# Designing a minibinder against an Acinetobacter transporter

Target, a transporter from Acinetobacter (possibly a single domain of it): MLRFHQGLMAMLLFSSSVYAEDSNKKMNISGSLTFVSDYVLRGATNYPEKSDATLQGVLTLSYDNIYVSYFGSKLGYSFSELQHKNKILNDPQLTDSEKTAGIDALTKPSSDYYEHDLILGYKTSLDKWDLDFNMATYLYPGGENTTSVEMGIFLNRLLSDSIGNSINFTLQTYLNDVVYANQLDTYLTLSYLHPLPNNFSLGLSSAFSYFSDNGKYEGGLFLNTTEDFAWRFSAIELSRPILKEQSALVSMKYMFGGENRSGEAQKNMPVFSVSYNF

Starting binder: DDFLDYEFSIGDIYIRFIYYTDEDDGYEYLLWGVYMRSGGYYYFFLVISNDDEADILFKRYTEEEYDKL

Folding the sequences together gives this model.
């Protein structure tokens, strides 16, 4: 069973790469294509909320306990555009009219409106726990000082063989300062999955952050930390596989927003998705 | 075989599940979806599927767009 929307990294880690072939050491290729109504990252919407559905892709190559994954998603913004707008707005040699004209004239390459993630991970088991130790690099074309690295530890456990319910825990921490995060910013998720009749599944989740406030880019355009700790969101999710061989998963999730690093409320909203897995 | 028709509603949130067999083609269909109002938007999400195919509708309206329907 594929698990969806346990955060970006959890989605990558619960693809078909967990479904190992008969203990043989073979190269396995898996992936997914996903349409989401909104790309919500750690409780924050990926502007603008009114946009059309976002296409996301995952491709994973695995061999034995090691895997490499790529994740790509369209964004409603680009760091390049936002950074260029900010430079124009803060130029003391420009009039208001010149600032407006400069912003209107900005080029907006479509390639700058994407996120690309590269992940390297190691999966193993200890008793009834599935363990994943990983590192992820986040890339934003055209962005200045936007490349970051997180390390992660993901745990999953089947609680009852007869029920098929499970609990999942993720912990991720930034290894470097970037314009949108401080080194040692740490993100934690807890989730529970419960099978229901007629192949539905109920998902419950909560997410929390610890925020550092002493990074190189603190107080900049994207990073104004006032909170040490935040409840980021909780969510309830109803999902079901569809089509022959359960090759697609449909999900409706309602997110209960918490706060971001600045103490600002994150939205309560539904997120609908469909993914095709191969 | 089994017909299933469940509806849940809480305030302005409506969720419905329909499971049926179409007499003309013999396929078993699952229809499920939600209508809700949240955060100044109106949401419609509907899935109709059988083993071979699925139709999925998603629409989100601002209050202004919805009033024009």
């Amino acid at each position: 069973m594929l698990r969806f929307h346990q955060g970006l990294m959890a989605m990558l880690l619960f693809s078909s790469s967990v479904y190992a072939e008969d203990s043989n050491k073979k190269m396995n290729i898996s992936g997914s294509l996903t349409f989401v109504s909104d790309y919500v990252l750690r409780g924050a919407t990926n502007y603008p909320e009114k946009s059309d559905a976002t296409l996301q892709g995952v491709l994973t190559l695995s061999y034995d306990n090691i895997y490499v994954s790529y994740f790509g998603s369209k964004l409603g913004y680009s760091f390049s555009e936002l950074q260029h707008k900010n430079k124009i707005l803060n130029d003391p040699q420009l009039t208001d009219s010149e600032k407006t004209a400069g912003i209107d004239a900005l080029t907006k390459p479509s390639s700058d409106y994407y996120e690309h993630d590269l992940i390297l991970g190691y999966k193993t088991s200890l008793d009834k726990w599935d363990l994943d130790f990983n590192m992820a690099t986040y890339l934003y074309p055209g962005g200045e000082n936007t490349t970051s690295v997180e390390m992660g530890i993901f745990l999953n456990r089947l609680l009852s063989d007869s029920i098929g319910n499970s609990i999942n825990f993720t912990l991720q921490t930034y290894l470097n300062d970037v314009v949108y995060a401080n080194q040692l910013d740490t993100y934690l998720t807890l989730s529970y999955l419960h099978p229901l009749p007629n192949n539905f599944s109920l998902g419950l989740s909560s997410a929390f952050s610890y925020f550092s406030d002493n990074g190189k880019y603190e107080g900049g355009l994207f990073l104004n930390t006032t909170e040490d700790f935040a409840w980021r969101f909780s969510a309830i999710e109803l999902s079901r596989p569809i089509l022959k061989e359960q090759s697609a998963l449909v999900s409706m999730k309602y997110m209960f927003g918490g706060e971001n690093r600045s103490g600002e409320a994150q939205k309560n909203m539904p997120v609908f998705s469909v993914s095709y897995n191969f | 075989d089994d017909f299933l028709d469940y509806e849940f509603s809480i305030g302005d949130i409506y969720i419905r599940f329909i499971y049926y067999t179409d007499e003309d083609d013999g396929y078993e269909y699952l229809l499920w979806g939600v209508y809700m109002r949240s955060g100044g938007y109106y949401y419609f999400f509907l899935v109709i599927s059988n083993d071979d195919e699925a139709d999925i509708l998603f629409k989100r309206y601002t209050e202004e767009e919805y009033d024009k329907l």

All structures here, and all verdicts on whether a change helped binding, were computed rather than measured.

## Step 1: Positions 4 and 19

When the binder's leucine 4 to glutamate and tyrosine 19 to phenylalanine were introduced, the predicted complex was tighter. Tyr19, on strand 2, had no steady contact, whereas Phe19 packed against the target's Asn198 and Phe200. Dropping the hydroxyl plausibly suited that aromatic patch. Position 4 only grazed Asn198 either way, though neither change was tested alone. This became the baseline, the best design so far and the one later changes were made on.

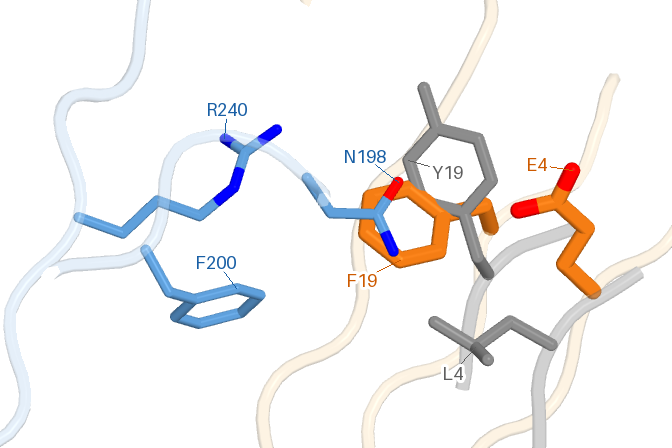
Tyrosine 19 to phenylalanine and leucine 4 to glutamate near target Asn198, Phe200 and Arg240, with old side chains gray, new ones orange and target residues blue. Each close-up shows one of several predicted models, with close polar atoms joined by dashes; the text goes by what most predictions agree on, which may be fewer bonds.

## Step 2: Position 68

Trying lysine 68 to glutamate raised binding, per the model. Neither side chain at this helix position touched the target steadily. The binder's Arg60 picked up a hydrogen bond to the backbone of target Glu49, but the contacts offered no direct explanation. Glu68 was kept.

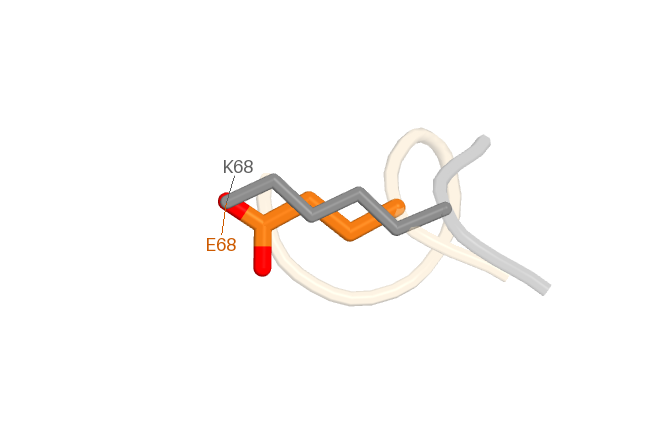
Lysine 68 to glutamate, with no target residue close enough to draw.

## Step 3: Positions 17, 31 and 46

The predicted affinity with phenylalanine 17 to leucine, leucine 31 to tyrosine and leucine 46 to aspartate trailed the baseline's. Phe17 had packed on target Phe200 and Leu238, while Leu17 reached only Phe200. Positions 31 and 46 made no steady target contact, although a charge in place of a hydrophobic strand residue could have strained the fold. The blame could not be divided, and all three were dropped.

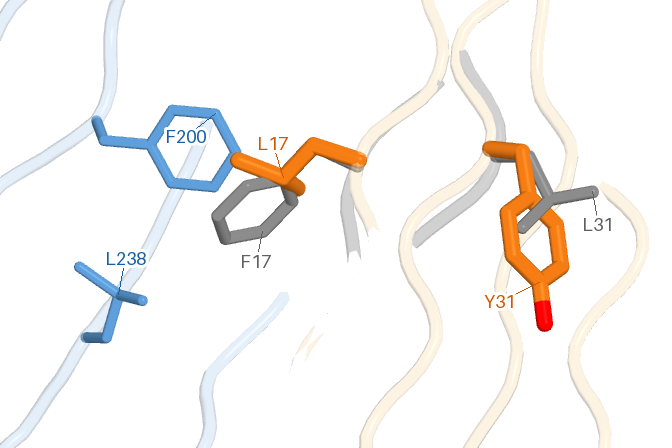
Phenylalanine 17 to leucine and leucine 31 to tyrosine, with target Phe200 and Leu238.

## Step 4: Positions 5, 10 and 15

Aspartate 5 to glutamate, isoleucine 10 to valine and isoleucine 15 to valine were evaluated together, and the computed call was favorable. None of the new residues held a target contact, and position 15 gave up its packing on target Met252. Elsewhere, the binder's Ile13 met target Tyr254 and its Glu28 formed a salt bridge with Arg240, while some other packing was lost. The benefit may have been indirect. All three joined the baseline.

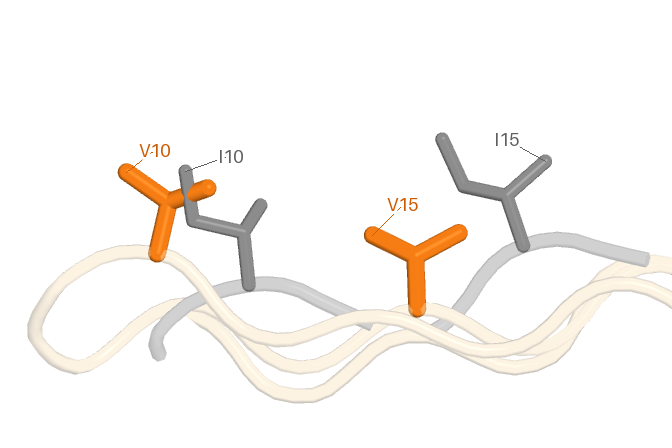
Isoleucine 15 to valine and isoleucine 10 to valine, with the old binder laid onto the new pose and no target residue in range.

## Step 5: Position 45

With phenylalanine 45 to leucine, the modelled complex was weaker. Phe45, on strand 4, had packed against target Val250 and Phe272. Leucine kept Phe272 but traded Val250 for Met252, and the Glu28 salt bridge disappeared. A broad ring probably covered this hydrophobic surface better, so Phe45 stayed.

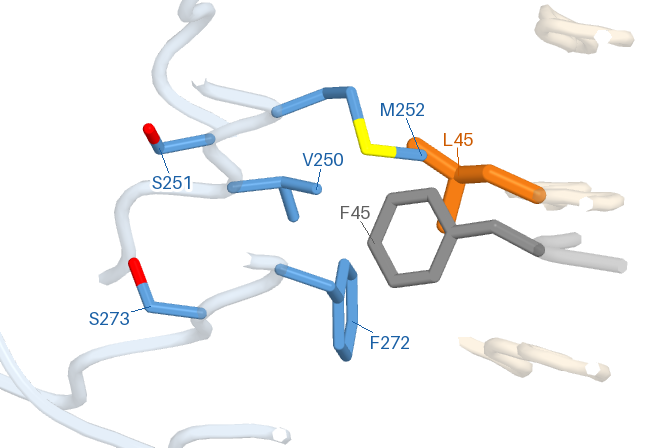
Phenylalanine 45 to leucine, with target residues including Val250, Met252 and Phe272.

## Step 6: Position 58

Phenylalanine 58 to valine was tried, and predicted binding dropped sharply. The ring on strand 5 had spanned target Ser37 and Phe272, but valine touched only Phe272. The Ile13 packing and Glu28 salt bridge also went. Valine was likely too short for the space, and was discarded.

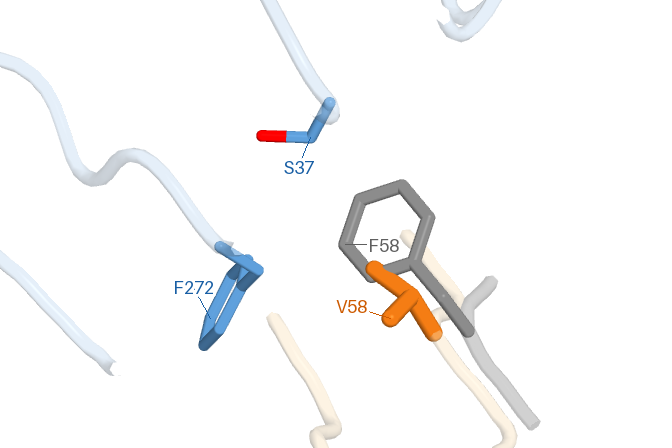
Phenylalanine 58 to valine, with target Ser37 and Phe272.

## Step 7: Position 32

The affinity computed for tryptophan 32 to glutamate fell below the baseline's. Trp32, on strand 3, had lain across target Phe200, Leu238 and Val250. Glutamate merely brushed Phe200, Val250 and Met252. A carboxylate presumably made a poor substitute for a large ring on such a greasy patch, so Trp32 was retained.

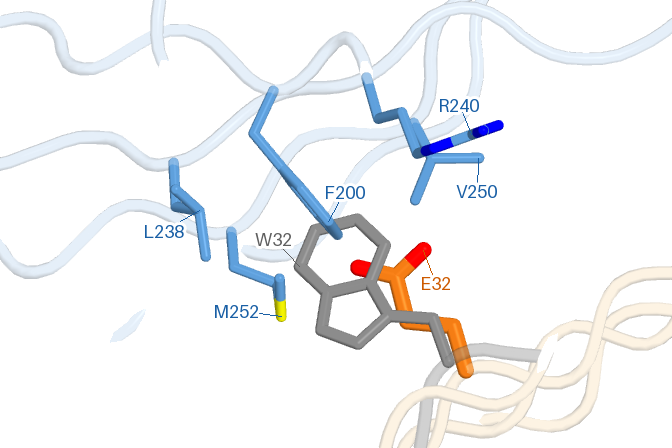
Tryptophan 32 to glutamate, with target Phe200, Leu238, Arg240, Val250 and Met252.

## Step 8: Position 50

Asparagine 50 to valine was assessed, and the prediction was strongly unfavorable. Asn50 had hardly touched target Leu243, and valine made no steady contact. However, the nearby salt bridge from binder Asp52 to target Lys244 broke. Asparagine tolerates backbone turns that valine resists, so it may have shaped the loop following strand 4. Asn50 stayed.

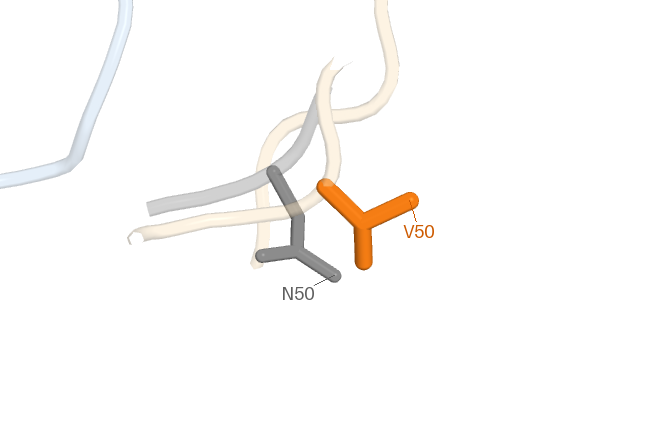
Asparagine 50 to valine, with no target residue near enough to show.

## Step 9: Positions 30, 49 and 54

When leucine 30 to serine, serine 49 to tyrosine and alanine 54 to serine went in, the predicted complex was much weaker. Position 30 lost its packing on target Arg240, position 49 moved from Ile242 to Leu243, and position 54 lost its faint touch on both Ile242 and Leu243. The binder shifted, taking Trp32 off target Phe200. Lost packing or tyrosine's bulk could have been responsible, and the set was rejected.

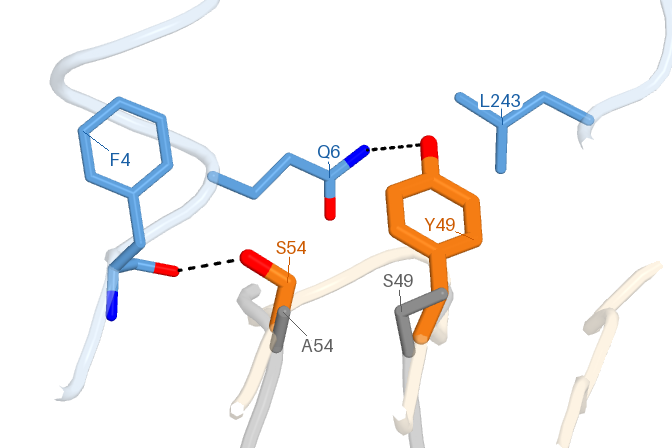
Alanine 54 to serine and serine 49 to tyrosine, with the old binder laid onto the new pose and target Phe4, Gln6 and Leu243 drawn.

## Step 10: Position 43

Trying tyrosine 43 to phenylalanine cut binding steeply, per the model. Tyr43, on strand 4, had packed on target Pro270 and Phe272. Phenylalanine kept only Pro270, and the Asp52 salt bridge was lost. The hydroxyl had shown no hydrogen bond to the target, so the size of the drop was not well explained. Tyr43 remained.

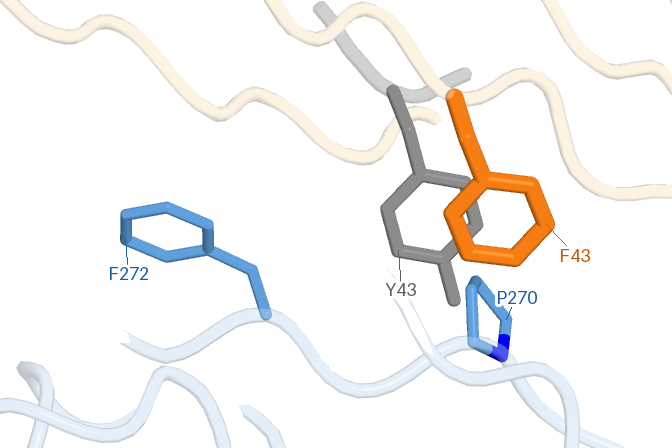
Tyrosine 43 to phenylalanine, with target Pro270 and Phe272.

## Step 11: Positions 28 and 56

Predicted affinity with glutamate 28 to aspartate and isoleucine 56 to tyrosine lagged far behind the baseline's. Glu28 had paired with target Arg240, and Ile56 had packed on Val274. The variant could not be placed reliably on the target, so its contacts were unknown. A shortened acid, an oversized ring or both might have been at fault. Neither was kept.

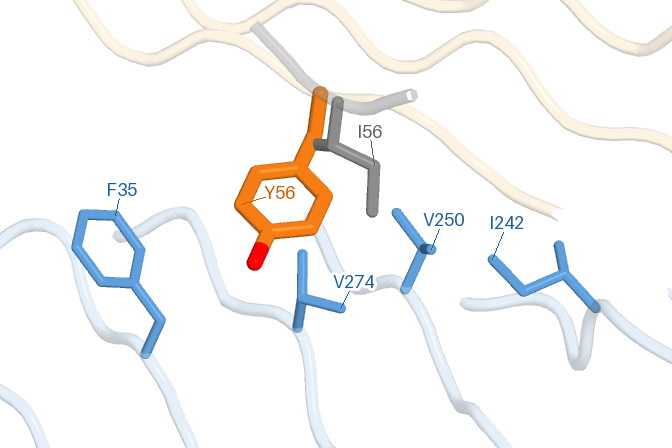
Isoleucine 56 to tyrosine, with the variant laid onto the earlier pose beside target Phe35, Ile242, Val250 and Val274.

## Step 12: Position 38

Serine 38 to tryptophan was evaluated, and the computed verdict was heavily against it. Ser38, on strand 3, had packed on and hydrogen-bonded to target Tyr254. Tryptophan still made a hydrogen bond there and packed on Asn268, Met269 and Pro270 instead. Those contacts did not explain the loss, though the bulk may have fitted awkwardly. Ser38 stayed.

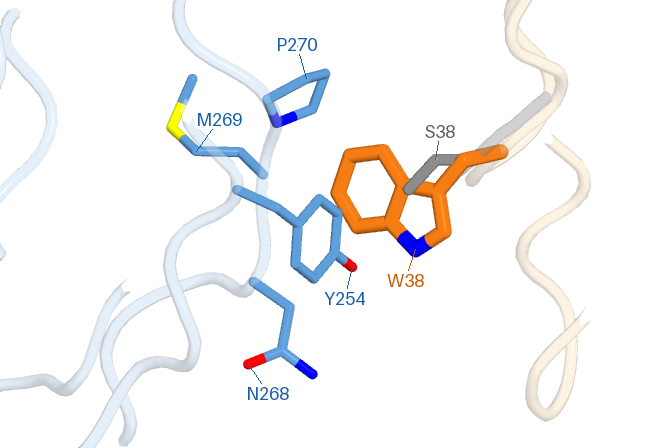
Serine 38 to tryptophan, with target Tyr254, Asn268, Met269 and Pro270.

## Step 13: Position 28

With glutamate 28 to aspartate alone, the predicted complex was looser. The salt bridge to target Arg240 vanished, probably because aspartate carries the same charge on a shorter arm. The loss was milder than in step 11, suggesting that Tyr56 had added harm there. Glu28 was retained.

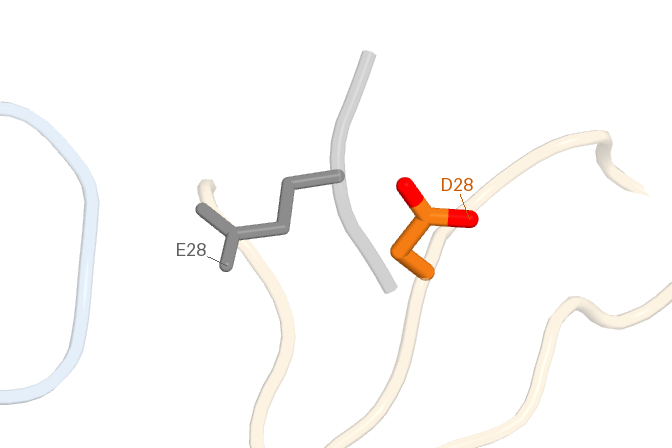
Glutamate 28 to aspartate, with the old binder laid onto the new pose and no target residue close enough to draw.

## Step 14: Positions 30 and 53

Leucine 30 to tyrosine and glutamate 53 to lysine were tried, and modelled binding fell. Position 30 still packed on target Arg240, and position 53 still only skimmed Leu243. But the binder moved, losing the Glu28 salt bridge and the packing of its Tyr43 on Phe272. Either the larger ring or the reversed charge could have caused that, and both were dropped.

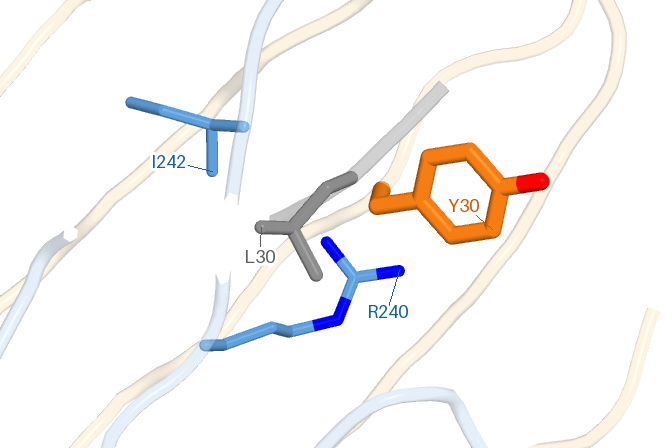
Leucine 30 to tyrosine, with target Arg240 and Ile242.

## Step 15: Position 17

The affinity predicted for phenylalanine 17 to valine was lower than the baseline's. In this baseline Phe17 packed on target Leu238, whereas valine touched Phe200, and the Glu28 salt bridge was lost. Leucine had also missed Leu238 in step 3, so the ring's reach probably mattered. Phe17 stayed.

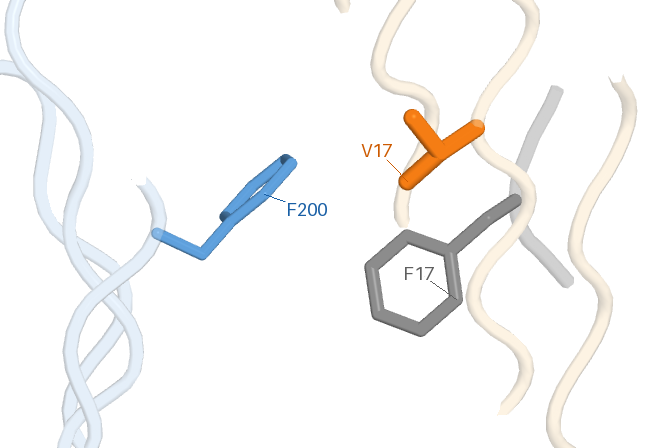
Phenylalanine 17 to valine, with the old binder laid onto the new pose beside target Phe200.

## Step 16: Position 43

Tyrosine 43 to serine was assessed, and the predicted effect was severely unfavorable. Tyr43 had covered target Pro270 and Phe272, while the serine variant had no trustworthy placement. Together with step 10, this suggested that neither a ring nor a hydroxyl sufficed alone. The baseline was unchanged.

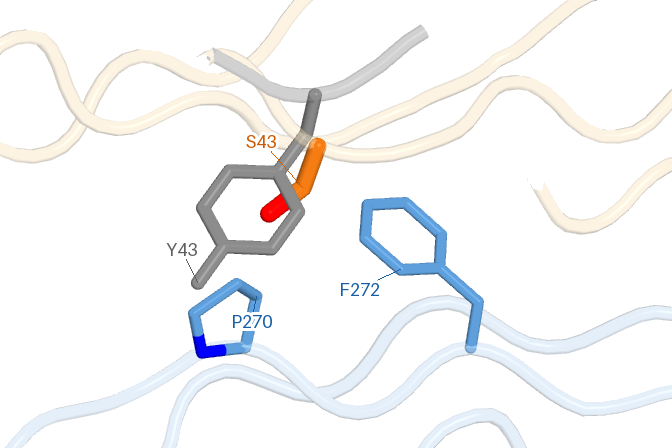
Tyrosine 43 to serine, with the variant laid onto the earlier pose beside target Pro270 and Phe272.

## What this target wants from a binder

The best design came from step 4 and carried Glu4, Glu5, Val10, Val15, Phe19 and Glu68. It had a confidently modelled interface and was predicted to bind far better than the start.

Final binder: DDFEEYEFSVGDIYVRFIFYTDEDDGYEYLLWGVYMRSGGYYYFFLVISNDDEADILFKRYTEEEYDEL

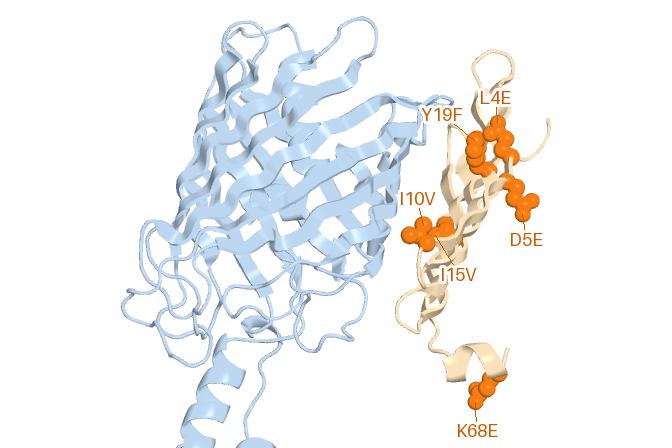
The final complex, with the target pale blue, the binder pale orange and side chains that differ from the start as orange spheres.

The predictions favored a binder sheet laying aromatic side chains across the target's hydrophobic strands. Binder Phe17 and Trp32, along with Phe19, covered the patch around target Phe200 and Leu238. Binder Tyr43, Phe45 and Phe58 surrounded target Phe272, with the whole tyrosine at 43 and the ring at 58 mattering especially.

Around that core, the models favored a glutamate at 28, long enough to reach target Arg240, a small serine at 38 beside Tyr254, and an asparagine at 50 before the loop that holds Lys244. Binder Leu30, Ser49 and Ile56 also seemed worth keeping, though they were only changed in combination.

The predictions argued against shrinking the aromatics, putting a charge on the hydrophobic patch or adding bulk at 38. Extra packing was no guarantee of a better predicted complex, and some gains came from positions with no steady target contact at all.